The target is a GNAT family acetyltransferase from Bacillota.

Target sequence: MIESAKISLNFVKKEPFTGSYKGMRYRLHKGEDEIVTTVWPEPFCYEKTADELKTVKKFELTPEGKEEAVKWLNEEYESHFVRKL

Starting antibody Fv, numbered sequentially along each chain: VH: QVELVQSGAEVKKPGESLKISCKGSGYSSLFPLIGWVRQAPGKGLEWMGIINTDNSLTRYSPSFQGQVTISADKSISTAYLQWSSLKASDTAMYYCATLTLRFLVYAYWGQGTLVTVSS VL: DIALTQPASVSGSPGQSITISCTGTSSEFGEDSYLSWYQQHPGKAPKLMIYDVSERPSGVSNRFSGSKSGNTASLTISGLQAEDEADYYCSSLNARTVITVFGGGTKLTVL

Folding the sequences together gives this model.
Amino acid sequence: MIESAKISLNFVKKEPFTGSYKGMRYRLHKGEDEIVTTVWPEPFCYEKTADELKTVKKFELTPEGKEEAVKWLNEEYESHFVRKL
Amino acid sequence: QVELVQSGAEVKKPGESLKISCKGSGYSSLFPLIGWVRQAPGKGLEWMGIINTDNSLTRYSPSFQGQVTISADKSISTAYLQWSSLKASDTAMYYCATLTLRFLVYAYWGQGTLVTVSS
Amino acid sequence: DIALTQPASVSGSPGQSITISCTGTSSEFGEDSYLSWYQQHPGKAPKLMIYDVSERPSGVSNRFSGSKSGNTASLTISGLQAEDEADYYCSSLNARTVITVFGGGTKLTVL
């Protein structure tokens, strides 16, 4: 599971944070006043993946919003990215 | 499990408009990627296009670009396929299917909507 | 115009193995492509049988197997049974564009 403690909100406020978890790739970045969280399937990076394959959700730019973003990442993994059909 | 329920069969005349639907049900589905596939009577499967219902971005098969409109309403987990002016050659079975994110494959299919266009 | 060429029909007897071929170009079989196979019984929606060249979904018999060599994918059905009689379609999805193509389909008859 993706661990919130390993994602720094202060980092996200300055630069996009990217990672991957068992076939799911993800990105958190600062929007206007929010955390923009994106998931997409491997194998390509954010920039080379078709936008049609990206799922996006926005969260408050707060420590609580980061917690909700990570919770959502784990929910997206369980719903759509489990290892096997 | 994911279920896709399509709207009922349609009998139309050439020149009429039509909008058919594909609704996700069976649990709170979060499968945003819905594709549409046509099958003319006695013929094979033809991919028409796909929509991401989260961002409304669409991609059409070159064969269907400009021929149909794919749209969605995320709030009710429903995708649509729409014609402004039907032709007799639009007579076919139309399937919707979910494209799974992990494996990029159409794993779940609706039951189909038969559209018949005749004078 | 594209895309994936399959034989129109194949046949076999119960208990035999048969192979259905699917041939395309490098654009359908490149590193950006996801290959899958679908079974369709008359009057029914297609059912996913094989994904990512050779993977089986839960609930699909291990009598079904997939492989690829060059620009040809193969679906092999061992131990043929009457219920295997159906149409079979190969498919390729391009991961960069999400464009999908289907082969023309193969009617399998079990004699």

All the structures and binding effects described here are computed predictions, not measurements.

Should we expect heavy-chain F31Y to leave binding intact, or change it? Predicted binding stays intact. In CDR-H1, Phe31 only grazes the target's His80, while tyrosine, with its added hydroxyl, hydrogen-bonds to the target's Arg83. The bond brings no clear benefit, perhaps because water satisfies those groups just as well. The starting design remains the current lead.

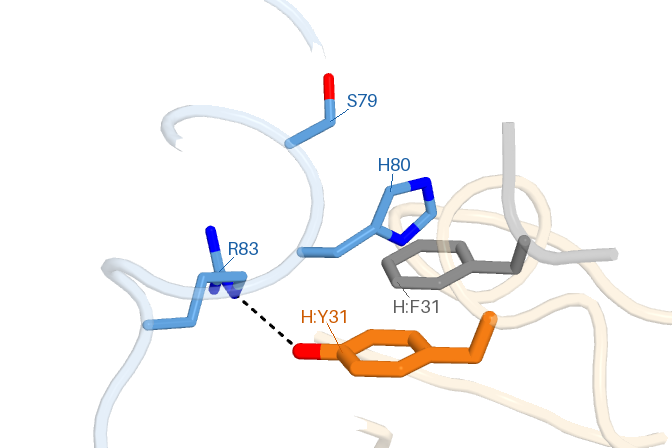
Heavy-chain F31Y, with the old side chain in gray, the new one in orange, and target Ser79, His80 and Arg83 in blue. These views use one predicted model apiece and draw its polar contacts as dashes; the text counts only contacts that most of the models share.

Heavy-chain N52D + R102K: keep or toss? Toss; predicted binding is far worse. In the current lead, Asn52 in CDR-H2 hydrogen-bonds to the backbone of target Glu52, and Arg102 in CDR-H3 rests against target Phe81. The variant cannot be placed reliably on the target, and this pair alone cannot tell us which replacement is responsible.

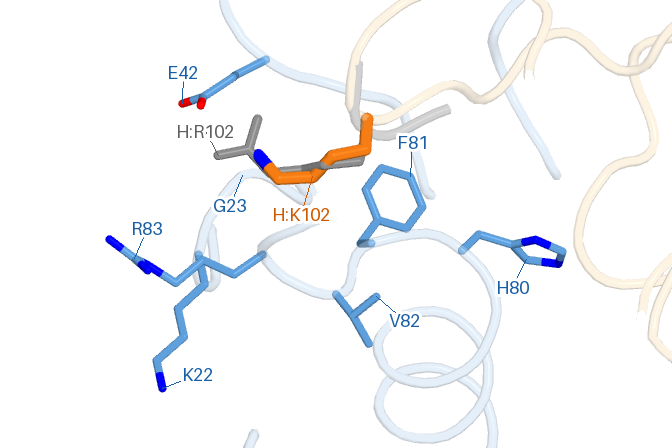
Heavy-chain R102K, overlaid on the current lead's complex, near target Gly23, Glu42 and Phe81.

With heavy-chain N52D alone, does the antibody attach better than before? No, it is predicted to attach far less well, so this replacement is enough to do serious damage. Again, no dependable bound structure emerges. Aspartate lacks asparagine's hydrogen-bond donor and puts a negative charge near target Asp51 and Glu52, either of which could explain the loss.

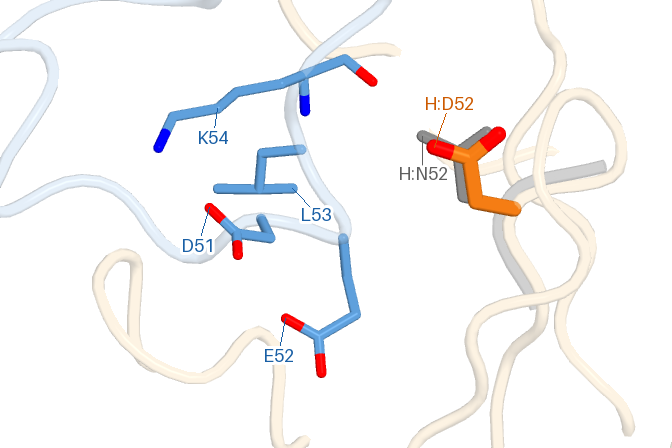
Heavy-chain N52D, overlaid on the current lead's complex, beside target Asp51 through Lys54.

Does the heavy-chain L57N variant bind less or more avidly than the current lead? About equally, in the prediction. Leucine and asparagine at this CDR-H2 position both lie against target Asp51 and Glu52, suggesting that the contact does not need a hydrophobic side chain. Leucine stays.

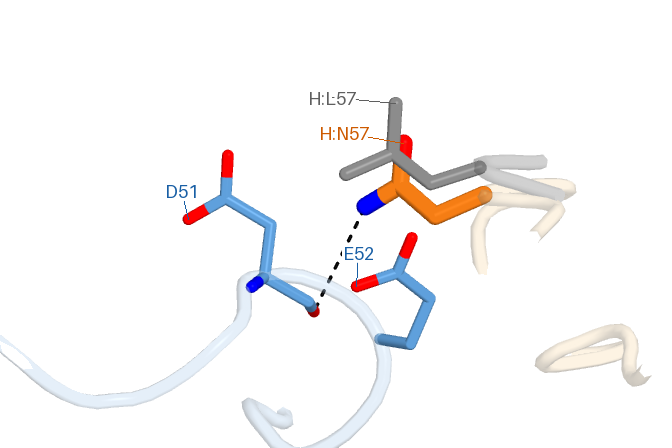
Heavy-chain L57N beside target Asp51 and Glu52.

Does the antibody bind better with heavy-chain D54I? No, modelled binding is about the same. Asp54 in CDR-H2 just brushes target Thr55, and isoleucine finds no lasting contact. The position seems too peripheral for this change in charge to matter, and the replacement is dropped.

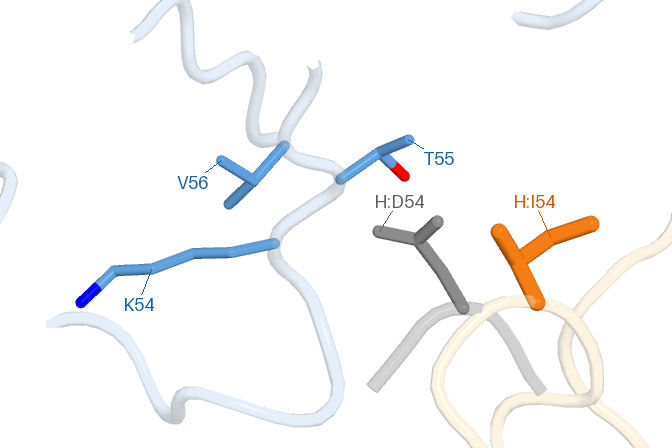
Heavy-chain D54I near target Lys54, Thr55 and Val56.

Will heavy-chain L104G + V105N leave binding intact, or change it? Change it, and much for the worse, according to the prediction. In CDR-H3, Leu104 sits against target Leu53, while Val105 skims target Leu85. The variant has no trustworthy placement on the target. Lost hydrophobic surface or a floppier loop could be the cause, but neither replacement can be singled out.

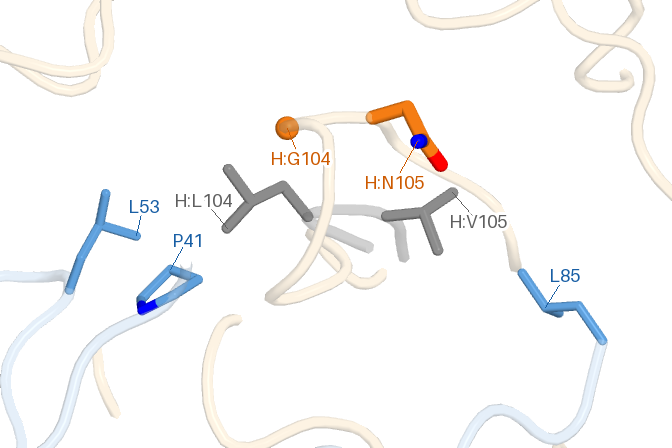
Heavy-chain L104G + V105N with target Pro41, Leu53 and Leu85.

Light-chain V98A: keep or toss? Keep; predicted binding improves. Val98 in CDR-L3 touches target Glu52 and Leu53, whereas alanine retains only the Leu53 contact. The smaller side chain may relieve crowding around target Glu52, which heavy-chain Asn52 and Arg59 also engage. This variant becomes the current lead.

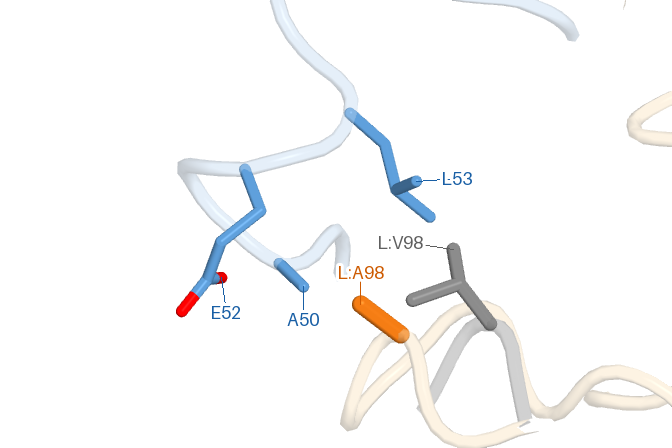
Light-chain V98A beside target Ala50, Glu52 and Leu53.

After heavy-chain L99H + light-chain A95W, does the antibody attach better? No, it is expected to attach less well. Leu99 in CDR-H3 has a glancing contact with target Leu53 that histidine does not sustain. In CDR-L3, Trp95 keeps alanine's contact with target Phe44 and its backbone hydrogen bond to Ala50, and also reaches the target's Lys48 and Thr49.

Elsewhere, heavy-chain Asp54 meets target Thr55, but heavy-chain Ala107 loses target Leu85 and light-chain Asp32 loses target Phe44. The tryptophan's bulk or the histidine's polarity may disturb the wider fit, and neither is kept.

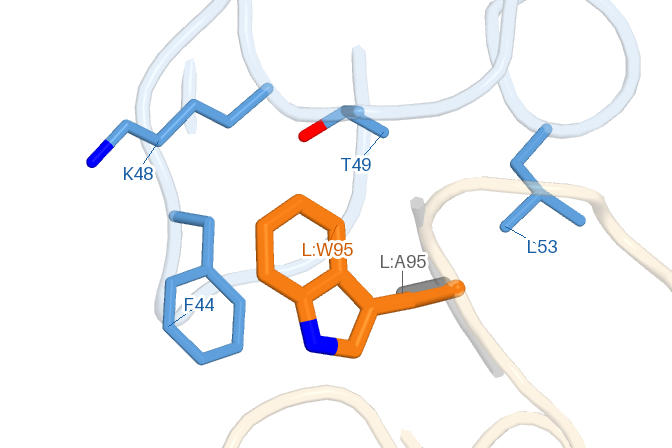
Light-chain A95W among target Phe44, Lys48, Thr49 and Leu53.

Is the light-chain P57V variant a less or more avid binder than the current lead? It is computed to be about equally avid. Proline and valine at this CDR-L2 position both offer a small nonpolar surface to target Leu85, which probably explains the tie. Proline stays.

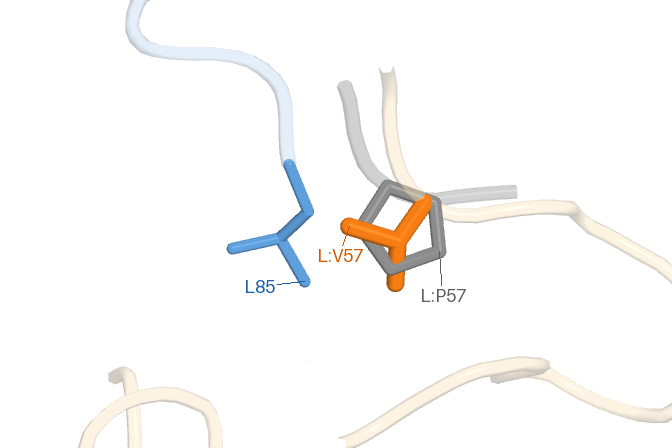
Light-chain P57V beside target Leu85.

Is binding better with heavy-chain P32L + light-chain R96Q? Yes, it is predicted to be far better. Pro32 in CDR-H1 has no consistent partner, but leucine reaches target His80. In CDR-L3, Arg96 presses against target Lys48, bringing positive charges together, while neutral glutamine settles against target Phe44. Light-chain Tyr34 also gains a contact with target Pro43.

Fuller packing and reduced repulsion are both plausible contributors, though their shares cannot be separated. Both replacements join the current lead.

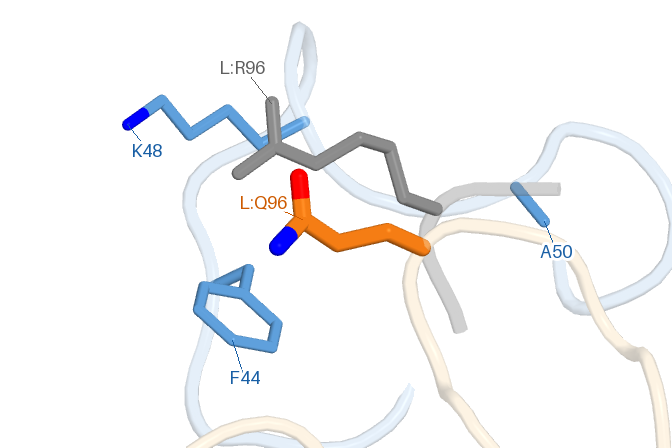
Light-chain R96Q near target Phe44, Lys48 and Ala50.

Should we expect heavy-chain T100M + light-chain P57I to change binding? No, the prediction leaves it essentially intact. Thr100 in CDR-H3 hardly reaches target Leu85, and the longer methionine lies against target Arg83 instead. Light-chain Ile57 meets target Leu85 just as proline does. With no evident gain, neither replacement is carried forward.

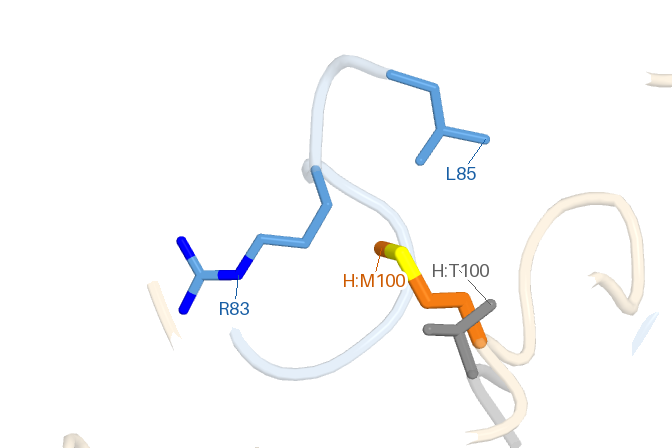
Heavy-chain T100M with target Arg83 and Leu85.

Light-chain Y34I: keep or toss? Keep; modelled binding improves. Tyr34 in CDR-L1 hydrogen-bonds to the backbone of target Glu42 and leans on the neighboring Pro43. Isoleucine instead meets target Phe44, which light-chain Asp32 stops touching, and heavy-chain Leu32 picks up target Thr55. A hydrophobic partner for that aromatic ring may be worth more than the lost hydrogen bond. This is now the current lead.

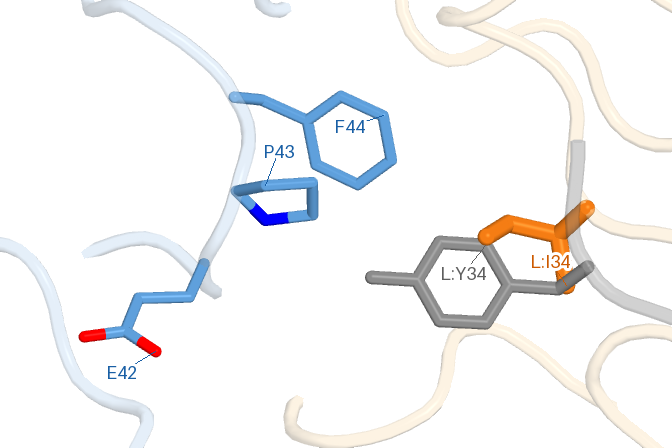
Light-chain Y34I beside target Glu42, Pro43 and Phe44.

Does the antibody attach better after heavy-chain L32F? No, it is predicted to attach about as before. Phenylalanine covers target Thr55 and His80, as leucine does. Heavy-chain Asp54 gains a hydrogen bond to target Thr55, while heavy-chain Leu57 slips away from target Glu52. Either sizeable hydrophobic side chain appears to serve, and leucine stays.

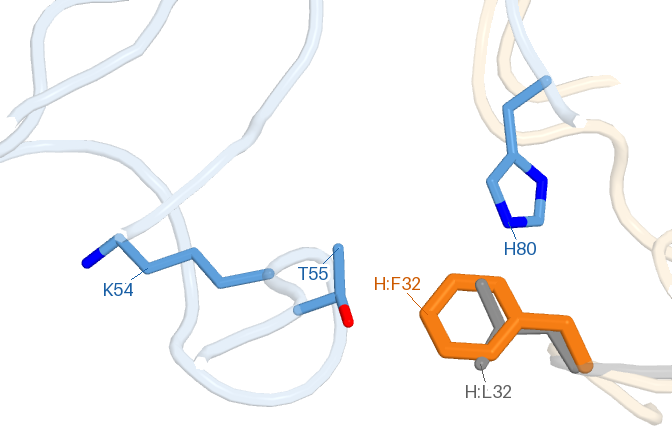
Heavy-chain L32F near target Lys54, Thr55 and His80.

Does the heavy-chain N52R + light-chain I34Y variant bind less or more avidly than the current lead? Less avidly, by prediction. Arginine preserves asparagine's hydrogen bonds to the backbone of target Glu52 and Lys54, and also bonds to target Thr55. Light-chain Tyr34 leaves target Phe44 for Glu42 and Pro43. Meanwhile, heavy-chain Tyr27 and Leu32 lose touch with target Arg83 and Thr55, respectively.

Undoing the helpful Y34I could account for the decline, so arginine's own effect is uncertain. The current lead stands.

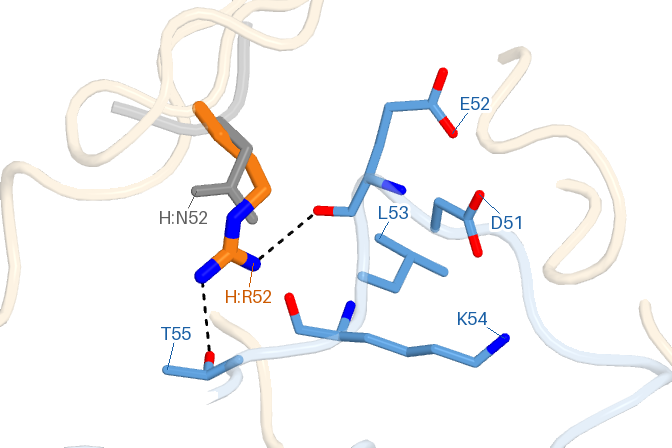
Heavy-chain N52R beside target Asp51 through Thr55.

Does the antibody bind better with heavy-chain L32P + light-chain A98V? No, computed binding is far worse. Proline trades leucine's packing against target Thr55 and His80 for a faint touch on His80, and valine again presses on target Glu52. Heavy-chain Ser29 loses its hold on target Ser79, and heavy-chain Asn52 loses its bond to target Lys54, although the backbone of heavy-chain Leu30 gains a hydrogen bond to target His80.

The large drop, set against the more moderate gain from V98A, suggests that heavy-chain Leu32 matters, without isolating it. Both reversions are discarded.

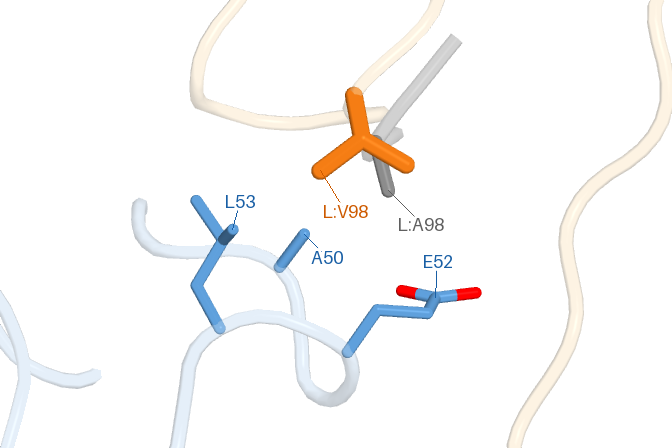
Light-chain A98V beside target Ala50, Glu52 and Leu53.

The best design of the series carries heavy-chain P32L and light-chain Y34I + R96Q + V98A. It is predicted to bind far better than the starting antibody, and its interface is modelled with confidence.

Final sequence: VH: QVELVQSGAEVKKPGESLKISCKGSGYSSLFLLIGWVRQAPGKGLEWMGIINTDNSLTRYSPSFQGQVTISADKSISTAYLQWSSLKASDTAMYYCATLTLRFLVYAYWGQGTLVTVSS VL: DIALTQPASVSGSPGQSITISCTGTSSEFGEDSILSWYQQHPGKAPKLMIYDVSERPSGVSNRFSGSKSGNTASLTISGLQAEDEADYYCSSLNAQTAITVFGGGTKLTVL

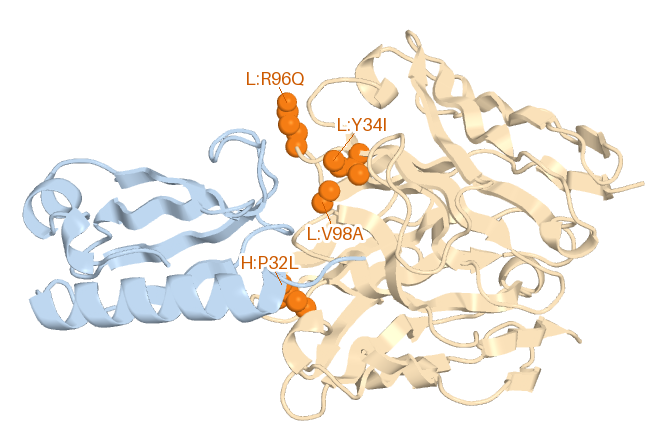
The final complex, with the target in pale blue, the antibody in pale orange, and side chains that differ from the start as orange spheres.

So what does this target want from a binder? The predictions favor a hydrophobic center supplied by CDR-H3. Heavy-chain Leu101 covers target Pro41, His80 and Phe81, and heavy-chain Leu104 covers target Pro41, Phe44 and Leu53. The target's terminal Leu85 is held by heavy-chain Phe103 and light-chain Tyr51 and Pro57, with a backbone hydrogen bond from light-chain Ser58.

Around that center, they favor leucine or phenylalanine at heavy-chain position 32, against target Thr55 and His80. On the light chain, they prefer isoleucine at 34 against target Phe44, a small alanine at 98 against target Leu53, and possibly a neutral residue at 96 beside target Lys48. The target's acidic Glu52 appears well served by a hydrogen-bond donor for its backbone at heavy-chain position 52, alongside a salt bridge from heavy-chain Arg59.

The clearest thing to avoid is aspartate at heavy-chain position 52. Paired replacements also warn against proline at heavy-chain 32, stripping the hydrophobic side chains from heavy-chain 104 and 105, and combining heavy-chain His99 with light-chain Trp95. Heavy-chain positions 31, 54, 57 and 100 and light-chain position 57 tolerate the replacements tried, but gain nothing from them. Across the series, predicted binding seems to depend more on side chains of suitable size and chemistry than on simply adding contacts.